# Reading an antibody interface on an antibiotic biosynthesis monooxygenase

The target is an antibiotic biosynthesis monooxygenase from Gammaproteobacteria. Its site spans helices, strands and a connecting loop, and the binder is an antibody Fv.

Target sequence: MIVIIATMKVKEGSGPEFESVMSELADAVRKDEPGNIQYTINLTSDGDYVILEKYKDQAAVQAHQKATHFKTSFPKLSQHLDGPPKIQFLKEVY

Starting binder: VH: QVQLQESGPGLVAPSQSLSITCTVSGFSLDLKPINWVRQPPGKGLEWLGMILDDGTKSYNSALKSRLSISKDNSKSQVFLKMNSLHTDDTARYYCARSEDLLMLYWGQGTTLTVSS VL: DIVLTQSPASLSASVGETVTITCRASGNIGLSLAWYQQKQGKSPQLLVYYASRLMDGVPSRFSGSGSGTQYSLKINSLQPEDFGSYYCQHGEIFSATFGGGTKLEIK

In silico complex, binder last:
């Protein structure tokens, strides 16, 4: 199991549009990526978005990055970002 | 303040092995991936491999049989080992910290010369 | 694996000129393309991410563009500090690849 935490700062005022595009992406991930276990969109009290991702293995993570729905959604998402996302990789212990 | 510093043997004979150390400060290795990149004299950058924050390793497929990356989180050190050296392995070797697949922080690099 | 082909390999230009460097990917990489600057004797520095987003502190005379398989870095009104080498880079979760580089020299 591979766990990914992606923290994203979003430009002021872009929250609703970011959430709309991210929700469509999350739906596609859940539907079309059999190796994905979790793909949830979360908001911190500071207004940052945190995407919690879980995949069966390395091949599932690669499939996510190569997926047409990811490549289609990312240009729409990236315009709302205020800098590069912070990405953490975790090993599931229990 | 994030810093990375490479150290290595400088000069090694062909067919021998290389070991280069990347010492980091200002962050924890169990939170950030580290890449190894080399640059032969007068040539471009070549990605060698990486170690993820969870310890997962990945290598350049052309060099995979000769490479080994490991780390010691308690010493804040990442290690690059390369076997069966030949003169084409002469290069400056860098370690770099990734953020979202982007190499934001680089060490100064250390030069390896492979010569008889 | 993705291969990045940069052109030109070298380029001579004068201060004040506008130059364009190109990077072609062997497959669709969307916006997953970054540009690095390396001045002689120094480590590379990230300039552009997501094909077109400038890092903080990068002058607005730099601009990145492209998507899919074709990418460009444009430098308007070259300054003395802009001379050096430029690399495109594509990253995946478990791999990275660099273009062959473009050396930008003062004419």
């Amino acid at each position: 199991m591979i766990v990914i935490i992606a923290t994203m700062k979003v430009k002021e005022g872009s929250g609703p549009e970011f959430e709309s595009v991210m929700s469509e992406l999350a739906d596609a991930v859940r539907k079309d990526e059999p190796g994905n276990i979790q793909y949830t969109i979360n908001l911190t009290s500071d207004g940052d978005y945190v995407i919690l991702e879980k995949y069966k293995d390395q091949a599932a993570v690669q499939a996510h990055q190569k997926a047409t729905h990811f490549k289609t959604s990312f240009p729409k998402l990236s315009q709302h970002l205020d800098g590069p996302p912070k990405i953490q990789f975790l090993k599931e212990v229990y | 303040q994030v810093q990375l510093q490479e150290s290595g043997p400088g000069l090694v004979a062909p067919s021998q092995s290389l070991s280069i150390t990347c010492t980091v400060s200002g962050f924890s290795l169990d939170l950030k991936p580290i890449n190894w990149v080399r640059q032969p004299p007068g040539k471009g950058l070549e990605w060698l491999g990486m170690i993820l924050d969870d310890g997962t390793k990945s290598y350049n497929s052309a060099l995979k049989s000769r490479l080994s990356i490991s780390k010691d989180n308690s010493k804040s050190q990442v290690f690059l080992k390369m076997n069966s050296l030949h003169t084409d392995d002469t290069a400056r070797y860098y370690c770099a910290r990734s953020e979202d697949l982007l190499m934001l922080y680089w060490g100064q690099g250390t030069t390896l010369t492979v010569s008889s | 694996d993705i291969v990045l082909t940069q052109s030109p390999a070298s380029l001579s230009a004068s201060v004040g000129e506008t130059v364009t460097i190109t990077c072609r990917a062997s497959g669709n990489i969307g916006l997953s393309l970054a540009w690095y600057q390396q001045k002689q004797g120094k480590s590379p520095q990230l300039l552009v991410y997501y094909a077109s987003r400038l890092m903080d502190g990068v002058p607005s005379r730099f601009s990145g563009s492209g998507s899919g398989t074709q990418y460009s870095l444009k430098i308007n009104s070259l300054q003395p500090e802009d001379f050096g080498s430029y690399y495109c880079q594509h990253g995946e979760i478990f791999s990275a690849t660099f273009g062959g580089g473009t050396k930008l020299e003062i004419k």

The starting design reaches from helical V61, Q65 and F74, past loop residues P84 and P85, to strand residues I87 and F89. Unprefixed residues are the target's; H: and L: mark the binder's heavy and light chains, each numbered sequentially.

Every structure and binding outcome here is a computed estimate, not a measurement. Each variant is built from and compared with the incumbent, the best design so far.

## 1. H:T56I and L:S32W

H:T56 in CDR-H2 grazes Q58, while L:S32 in CDR-L1 has no stable contact. Do these substitutions undermine what the starting design does well?

Result: No, they are predicted to build on it. The binder repositions, with H:I56 against I2 and Q58. L:W32 meets F74, S78, L81 and P85 and hydrogen-bonds to the F74 backbone. Added nonpolar contact probably helps, though neither substitution can claim sole credit. This becomes the incumbent.

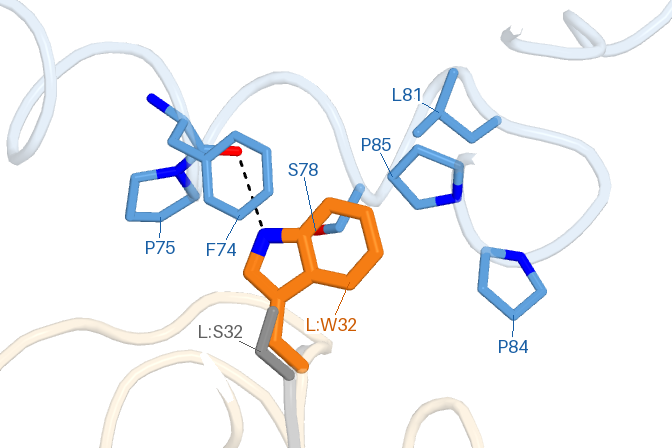
L:S32W near F74, S78, L81 and P85, with the old binder overlaid on the new pose (old side chain gray, new orange, target blue). Throughout, dashed lines are the polar contacts of just the one model drawn; some don't hold up in repeat predictions, and the text doesn't count them.

## 2. H:I56L and L:I29K

H:I56 rests against I2 and Q58, and L:I29 brushes P75. Is this pair bad news for binding?

Result: Yes, predicted binding suffers badly. No reliable pose emerges, so contacts cannot explain why. Lysine may unsettle CDR-L1 by replacing a hydrophobic residue.

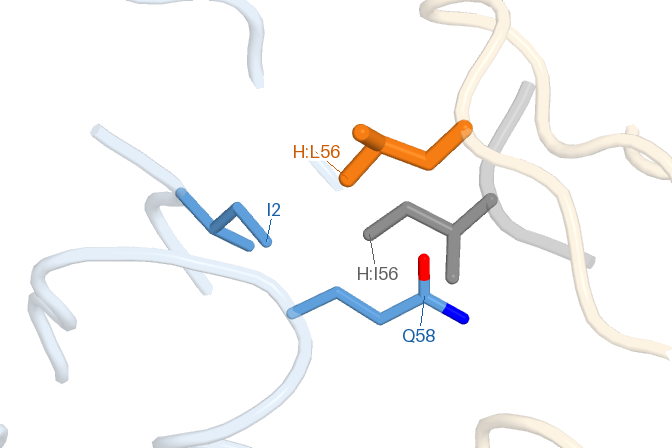
H:I56L beside target I2 and Q58.

## 3. L:N28F and L:R53N

L:N28 lies against P75, and L:R53 in CDR-L2 forms a salt bridge with D82. Is this variant worth pursuing?

Result: No, it is predicted to bind far worse. Its placement is uncertain, but asparagine lacks the charge to pair with D82, which may contribute.

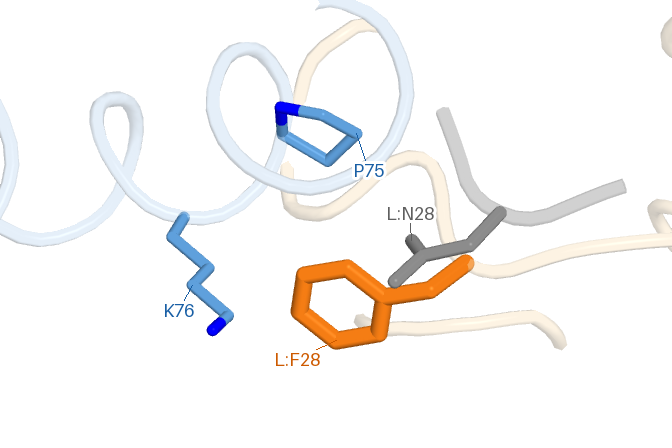
L:N28F near target P75 and K76.

## 4. L:W32F and L:R53P

L:W32 covers the patch around F74, and L:R53 pairs with D82. Do these substitutions improve binding?

Result: No, predicted binding worsens. The pose is unreliable. Both the indole's hydrogen-bond donor and the arginine's charge are removed, and proline may strain CDR-L2.

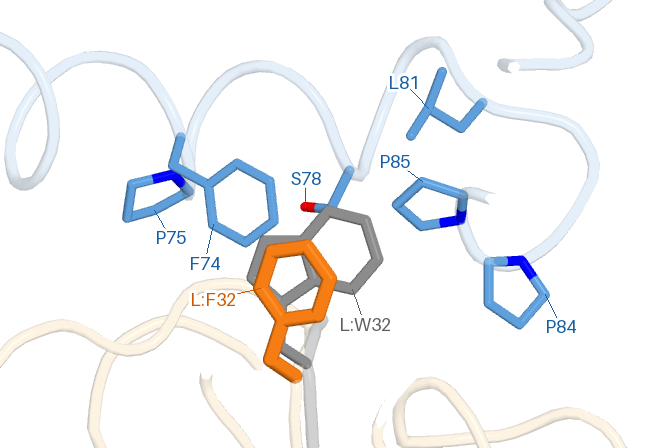
L:W32F overlaid on the earlier pose, near F74, S78, L81 and P85.

## 5. H:I56V and L:L31P

H:I56 touches I2 and Q58, while L:L31 contacts S78 and hydrogen-bonds to it through its own backbone. Does this pair undermine the incumbent?

Result: Yes, predicted binding falls. In a shifted pose, H:V56 loses steady contact and L:P31 meets K71 and F74. Valine may be too short, and proline has no backbone NH to donate. New heavy-chain bonds to the I87 and F89 backbones apparently do not compensate.

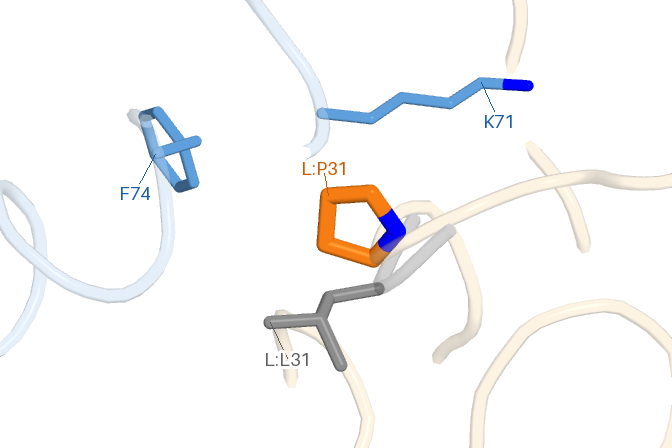
L:L31P near K71 and F74, with the old binder overlaid on the new pose.

## 6. L:L31F and L:F94Y

L:L31 engages S78. L:F94 in CDR-L3 nestles against V61, Q65 and F89, its backbone bonding to Q65. Is enlarging both bad news?

Result: Yes, modelled binding drops sharply. Without a trustworthy pose, crowding or a poorly accommodated hydroxyl is only a guess.

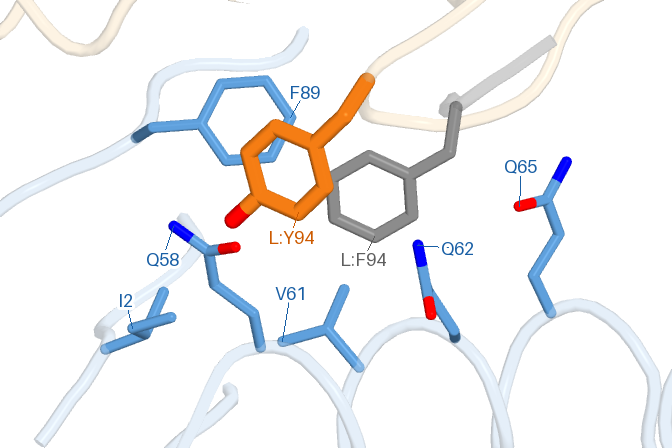
L:F94Y among target V61, Q62, Q65 and F89.

## 7. H:D53P and L:W32S

H:D53 touches F89, and L:W32 spans F74, S78, L81 and P85. Is this variant worth pursuing?

Result: No, it is expected to bind worse. The pose moves; H:P53 still meets F89, but L:S32 only skims F74, and L:L31 loses its bond to S78. Serine probably offers too little nonpolar surface, although the proline may share the blame.

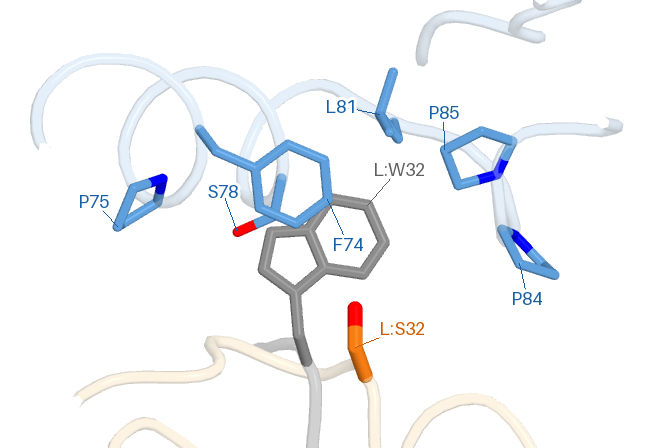
L:W32S near target F74, S78, L81 and P85.

## 8. L:G30R and L:Y50H

L:G30 sits at the fringe of P75 and S78. L:Y50 contacts S78, G83 and P84 and hydrogen-bonds to the S78 backbone. Does this pair improve binding?

Result: No, predicted binding is much worse. The model cannot place the binder with confidence. Histidine may fall short of tyrosine's reach, or arginine may not fit where glycine does.

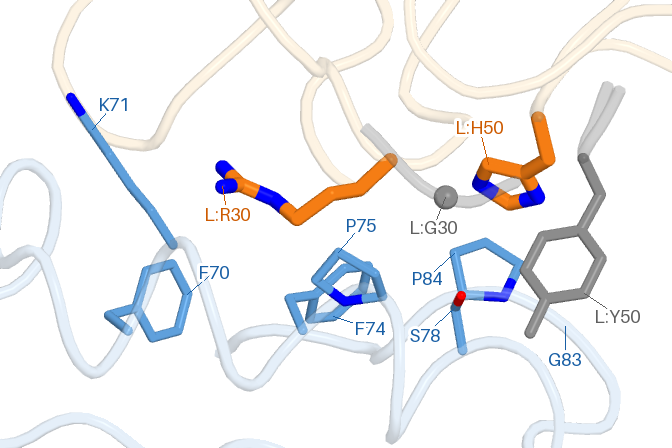
L:Y50H and L:G30R near target F74, P75, S78 and P84.

## 9. L:G30W and L:W32L

L:G30 lightly touches P75 and S78, while L:W32 lies against F74 and its neighbors. Does relocating the tryptophan undermine the incumbent?

Result: Yes, severely, by prediction. No dependable pose is found. A bulky ring at L:30 may crowd the helix, but the leucine's effect cannot be separated out.

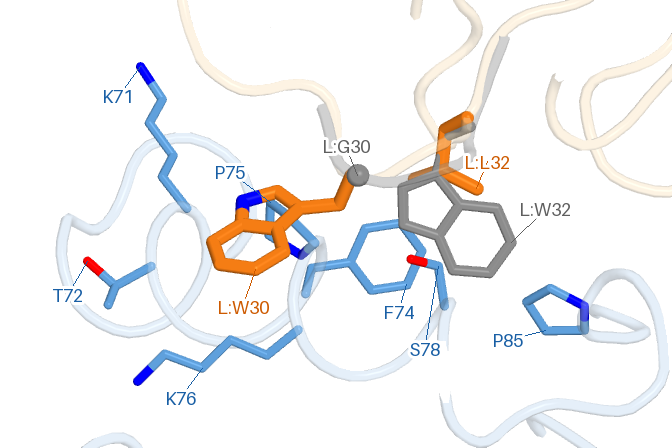
L:W32L and L:G30W overlaid on the earlier pose, near F74, P75 and S78.

## 10. L:G30S and L:Y49R

L:G30 borders P75 and S78, and framework residue L:Y49 leans on P84. Is this pair bad news?

Result: Yes, computed binding suffers greatly. The pose is again unresolved. Every replacement of L:G30 accompanies a large loss, hinting that the loop needs glycine's compactness or flexibility. Here, losing the ring against P84 could matter too.

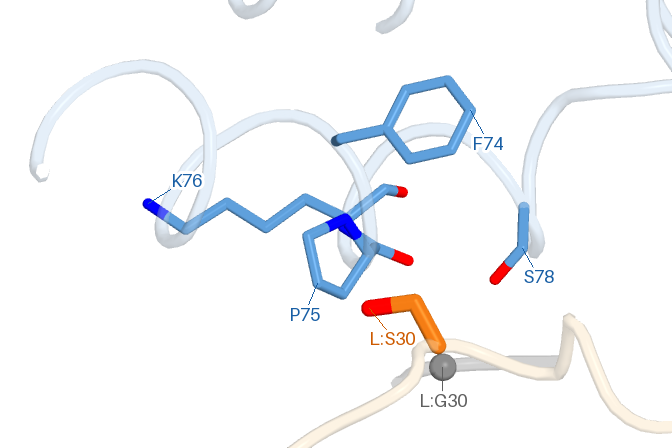
L:G30S overlaid on the earlier pose, near F74, P75, K76 and S78.

## 11. H:D54G and L:I93Y

H:D54 in CDR-H2 and L:I93 in CDR-L3 both touch F89. Is this variant worth pursuing?

Result: Yes, it is predicted to bind far better. L:Y93 reaches I4 and I87 and hydrogen-bonds to E53. H:G54 merely grazes I2, while H:L31 and H:P33 gain contact with F89. Tyrosine plausibly suits a hydrophobic surface with a polar partner nearby, and removing aspartate may also help. Both substitutions enter the incumbent.

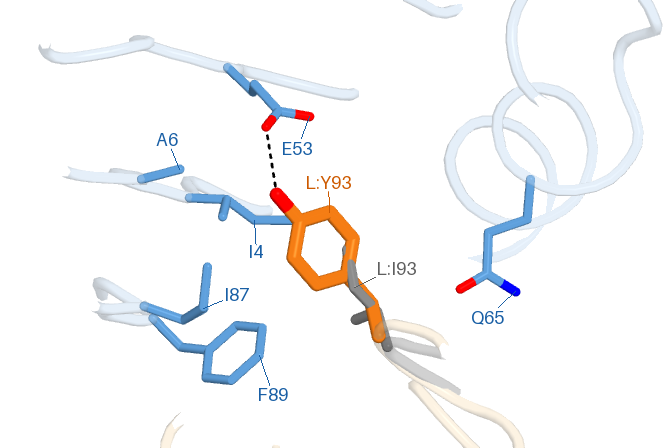
L:I93Y among target I4, E53, I87 and F89.

## 12. H:L52H and H:D100S

H:L52 contacts F89. H:D100 in CDR-H3 forms a salt bridge with K86 and hydrogen-bonds to the I87 backbone. Do these substitutions improve binding?

Result: No, predicted binding is far weaker. H:H52 keeps F89, while H:S100 turns to P84 and the P85 backbone. Losing aspartate's hold on K86 and I87 is a likely cause.

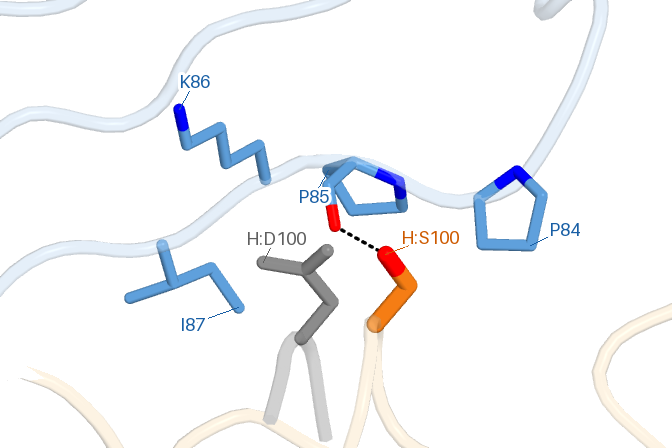
H:D100S near target P84, P85, K86 and I87.

## 13. H:L52F and H:D100Y

Again, H:L52 meets F89 and H:D100 holds K86 and I87. Do aromatic replacements undermine the incumbent?

Result: Yes, the predicted loss is large. H:F52 retains F89, and H:Y100 lies along P84, P85 and K86 without either polar interaction. L:Y50 also releases S78. Extra surface seems a poor replacement for the carboxylate, though H:52 changes too.

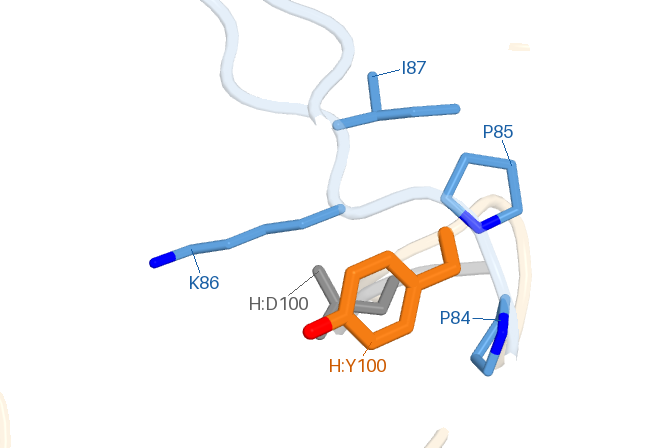
H:D100Y near target P84, P85, K86 and I87.

## 14. L:G91R and L:F94L

L:G91 in CDR-L3 brushes F74. L:F94 contacts I4, V61, Q65 and F89, with a backbone bond to Q65. Is this pair bad news?

Result: Yes, modelled binding declines. L:R91 finds no lasting partner, and L:L94 keeps only V61. Leucine probably fills the space less well than a phenyl ring.

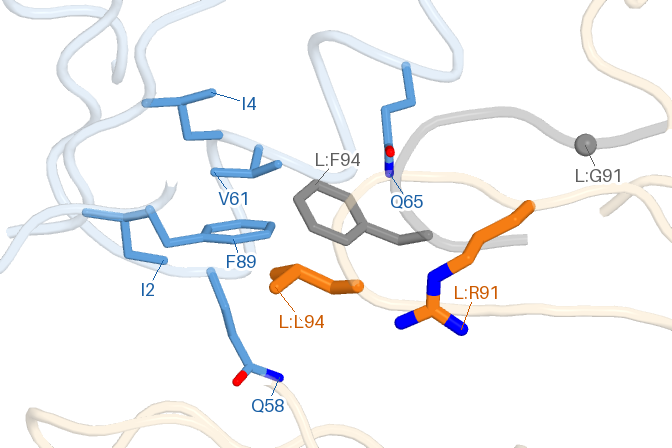
L:F94L and L:G91R near target I4, V61, Q65 and F89.

## 15. L:I29V and L:F94H

L:I29 skims P75, while L:F94 sits among I4, V61, Q65 and F89. Is this variant worth pursuing?

Result: No, it is expected to bind far worse. The binder shifts, L:V29 has no stable contact, and L:H94 touches only Q58. With the tyrosine and leucine variants, this suggests that L:94 favors phenylalanine's particular shape and nonpolar character.

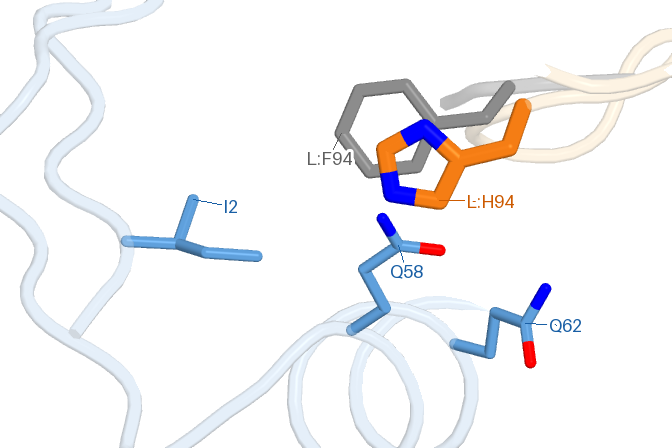
L:F94H near I2, Q58 and Q62, with the old binder overlaid on the new pose.

## 16. H:L52T and L:E92W

H:L52 rests on F89, and L:E92 in CDR-L3 on F74. Does this pair improve binding?

Result: No, it is roughly neutral by prediction. H:T52 keeps F89, while L:W92 meets F70, F74 and P75 and bonds to Q65 through its backbone. However, H:L31 and H:P33 leave F89, so gains and losses may cancel. The incumbent stays.

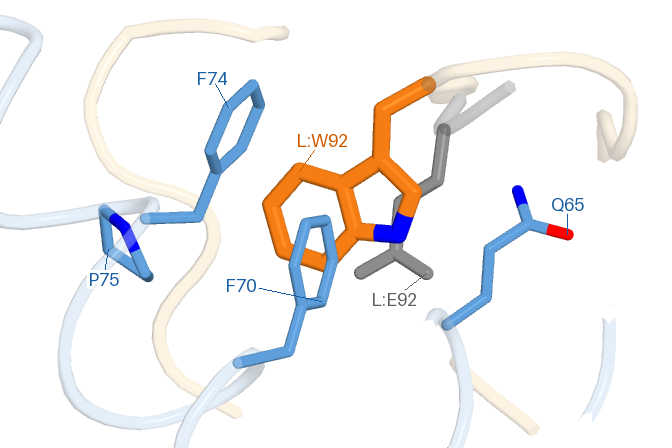
L:E92W near target Q65, F70, F74 and P75.

## 17. H:L101Y and L:W32L

H:L101 in CDR-H3 just reaches F74. L:W32 contacts F74, S78, L81 and P85 and bonds to the F74 backbone. Does this pair undermine the incumbent?

Result: No, it is predicted to build on it. H:Y101 settles against I87, and L:L32 retains only F74. H:S58 gains a hydrogen bond to Q58, and the L:G30 backbone replaces that of L:L31 in bonding to S78. The smaller leucine may make room for tyrosine. Its success in this pairing also points toward L:G30W as the problem in variant 9. Both substitutions are kept.

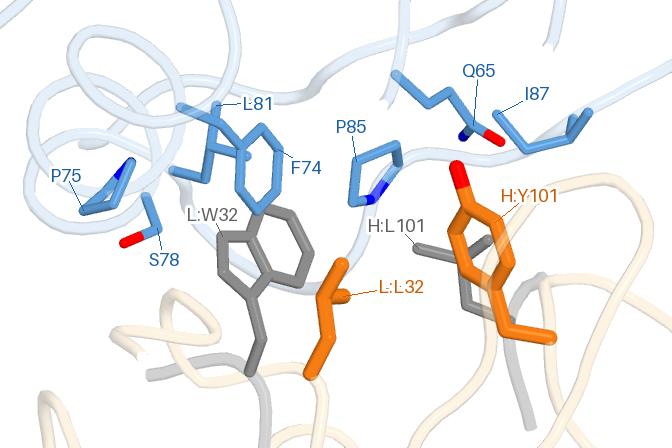
L:W32L and H:L101Y near target F74, S78, P85 and I87.

## The resulting design

Variant 17 is the best overall, with a confidently modelled interface and far better predicted binding than the start. Its net substitutions are H:D54G, H:T56I, H:L101Y, L:S32L and L:I93Y.

Final binder: VH: QVQLQESGPGLVAPSQSLSITCTVSGFSLDLKPINWVRQPPGKGLEWLGMILDGGIKSYNSALKSRLSISKDNSKSQVFLKMNSLHTDDTARYYCARSEDYLMLYWGQGTTLTVSS VL: DIVLTQSPASLSASVGETVTITCRASGNIGLLLAWYQQKQGKSPQLLVYYASRLMDGVPSRFSGSGSGTQYSLKINSLQPEDFGSYYCQHGEYFSATFGGGTKLEIK

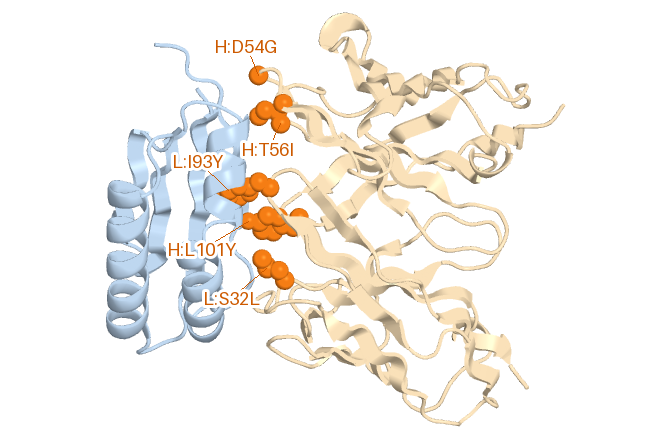
The final complex, with the target pale blue, the binder pale orange and side chains that differ from the start as orange spheres.

## What this target wants

Because substitutions come in pairs, individual preferences remain inferences. The predictions favor aromatic coverage of the surface formed by I4, V61, I87 and F89: tyrosine at L:93, which also bonds to E53, and phenylalanine at L:94. They favor isoleucine at H:56 against I2 and Q58, and a hydrophobic residue at L:32 against F74, either tryptophan or leucine paired with H:Y101.

Along the loop and adjoining strand, they favor aspartate at H:100 for K86 and the I87 backbone, arginine at L:53 for D82, and tyrosines at L:49 and L:50 against P84.

The predictions argue against replacing L:G30 or L:F94, removing the charge at H:100 or L:53, and adding bulk at the expense of existing polar interactions.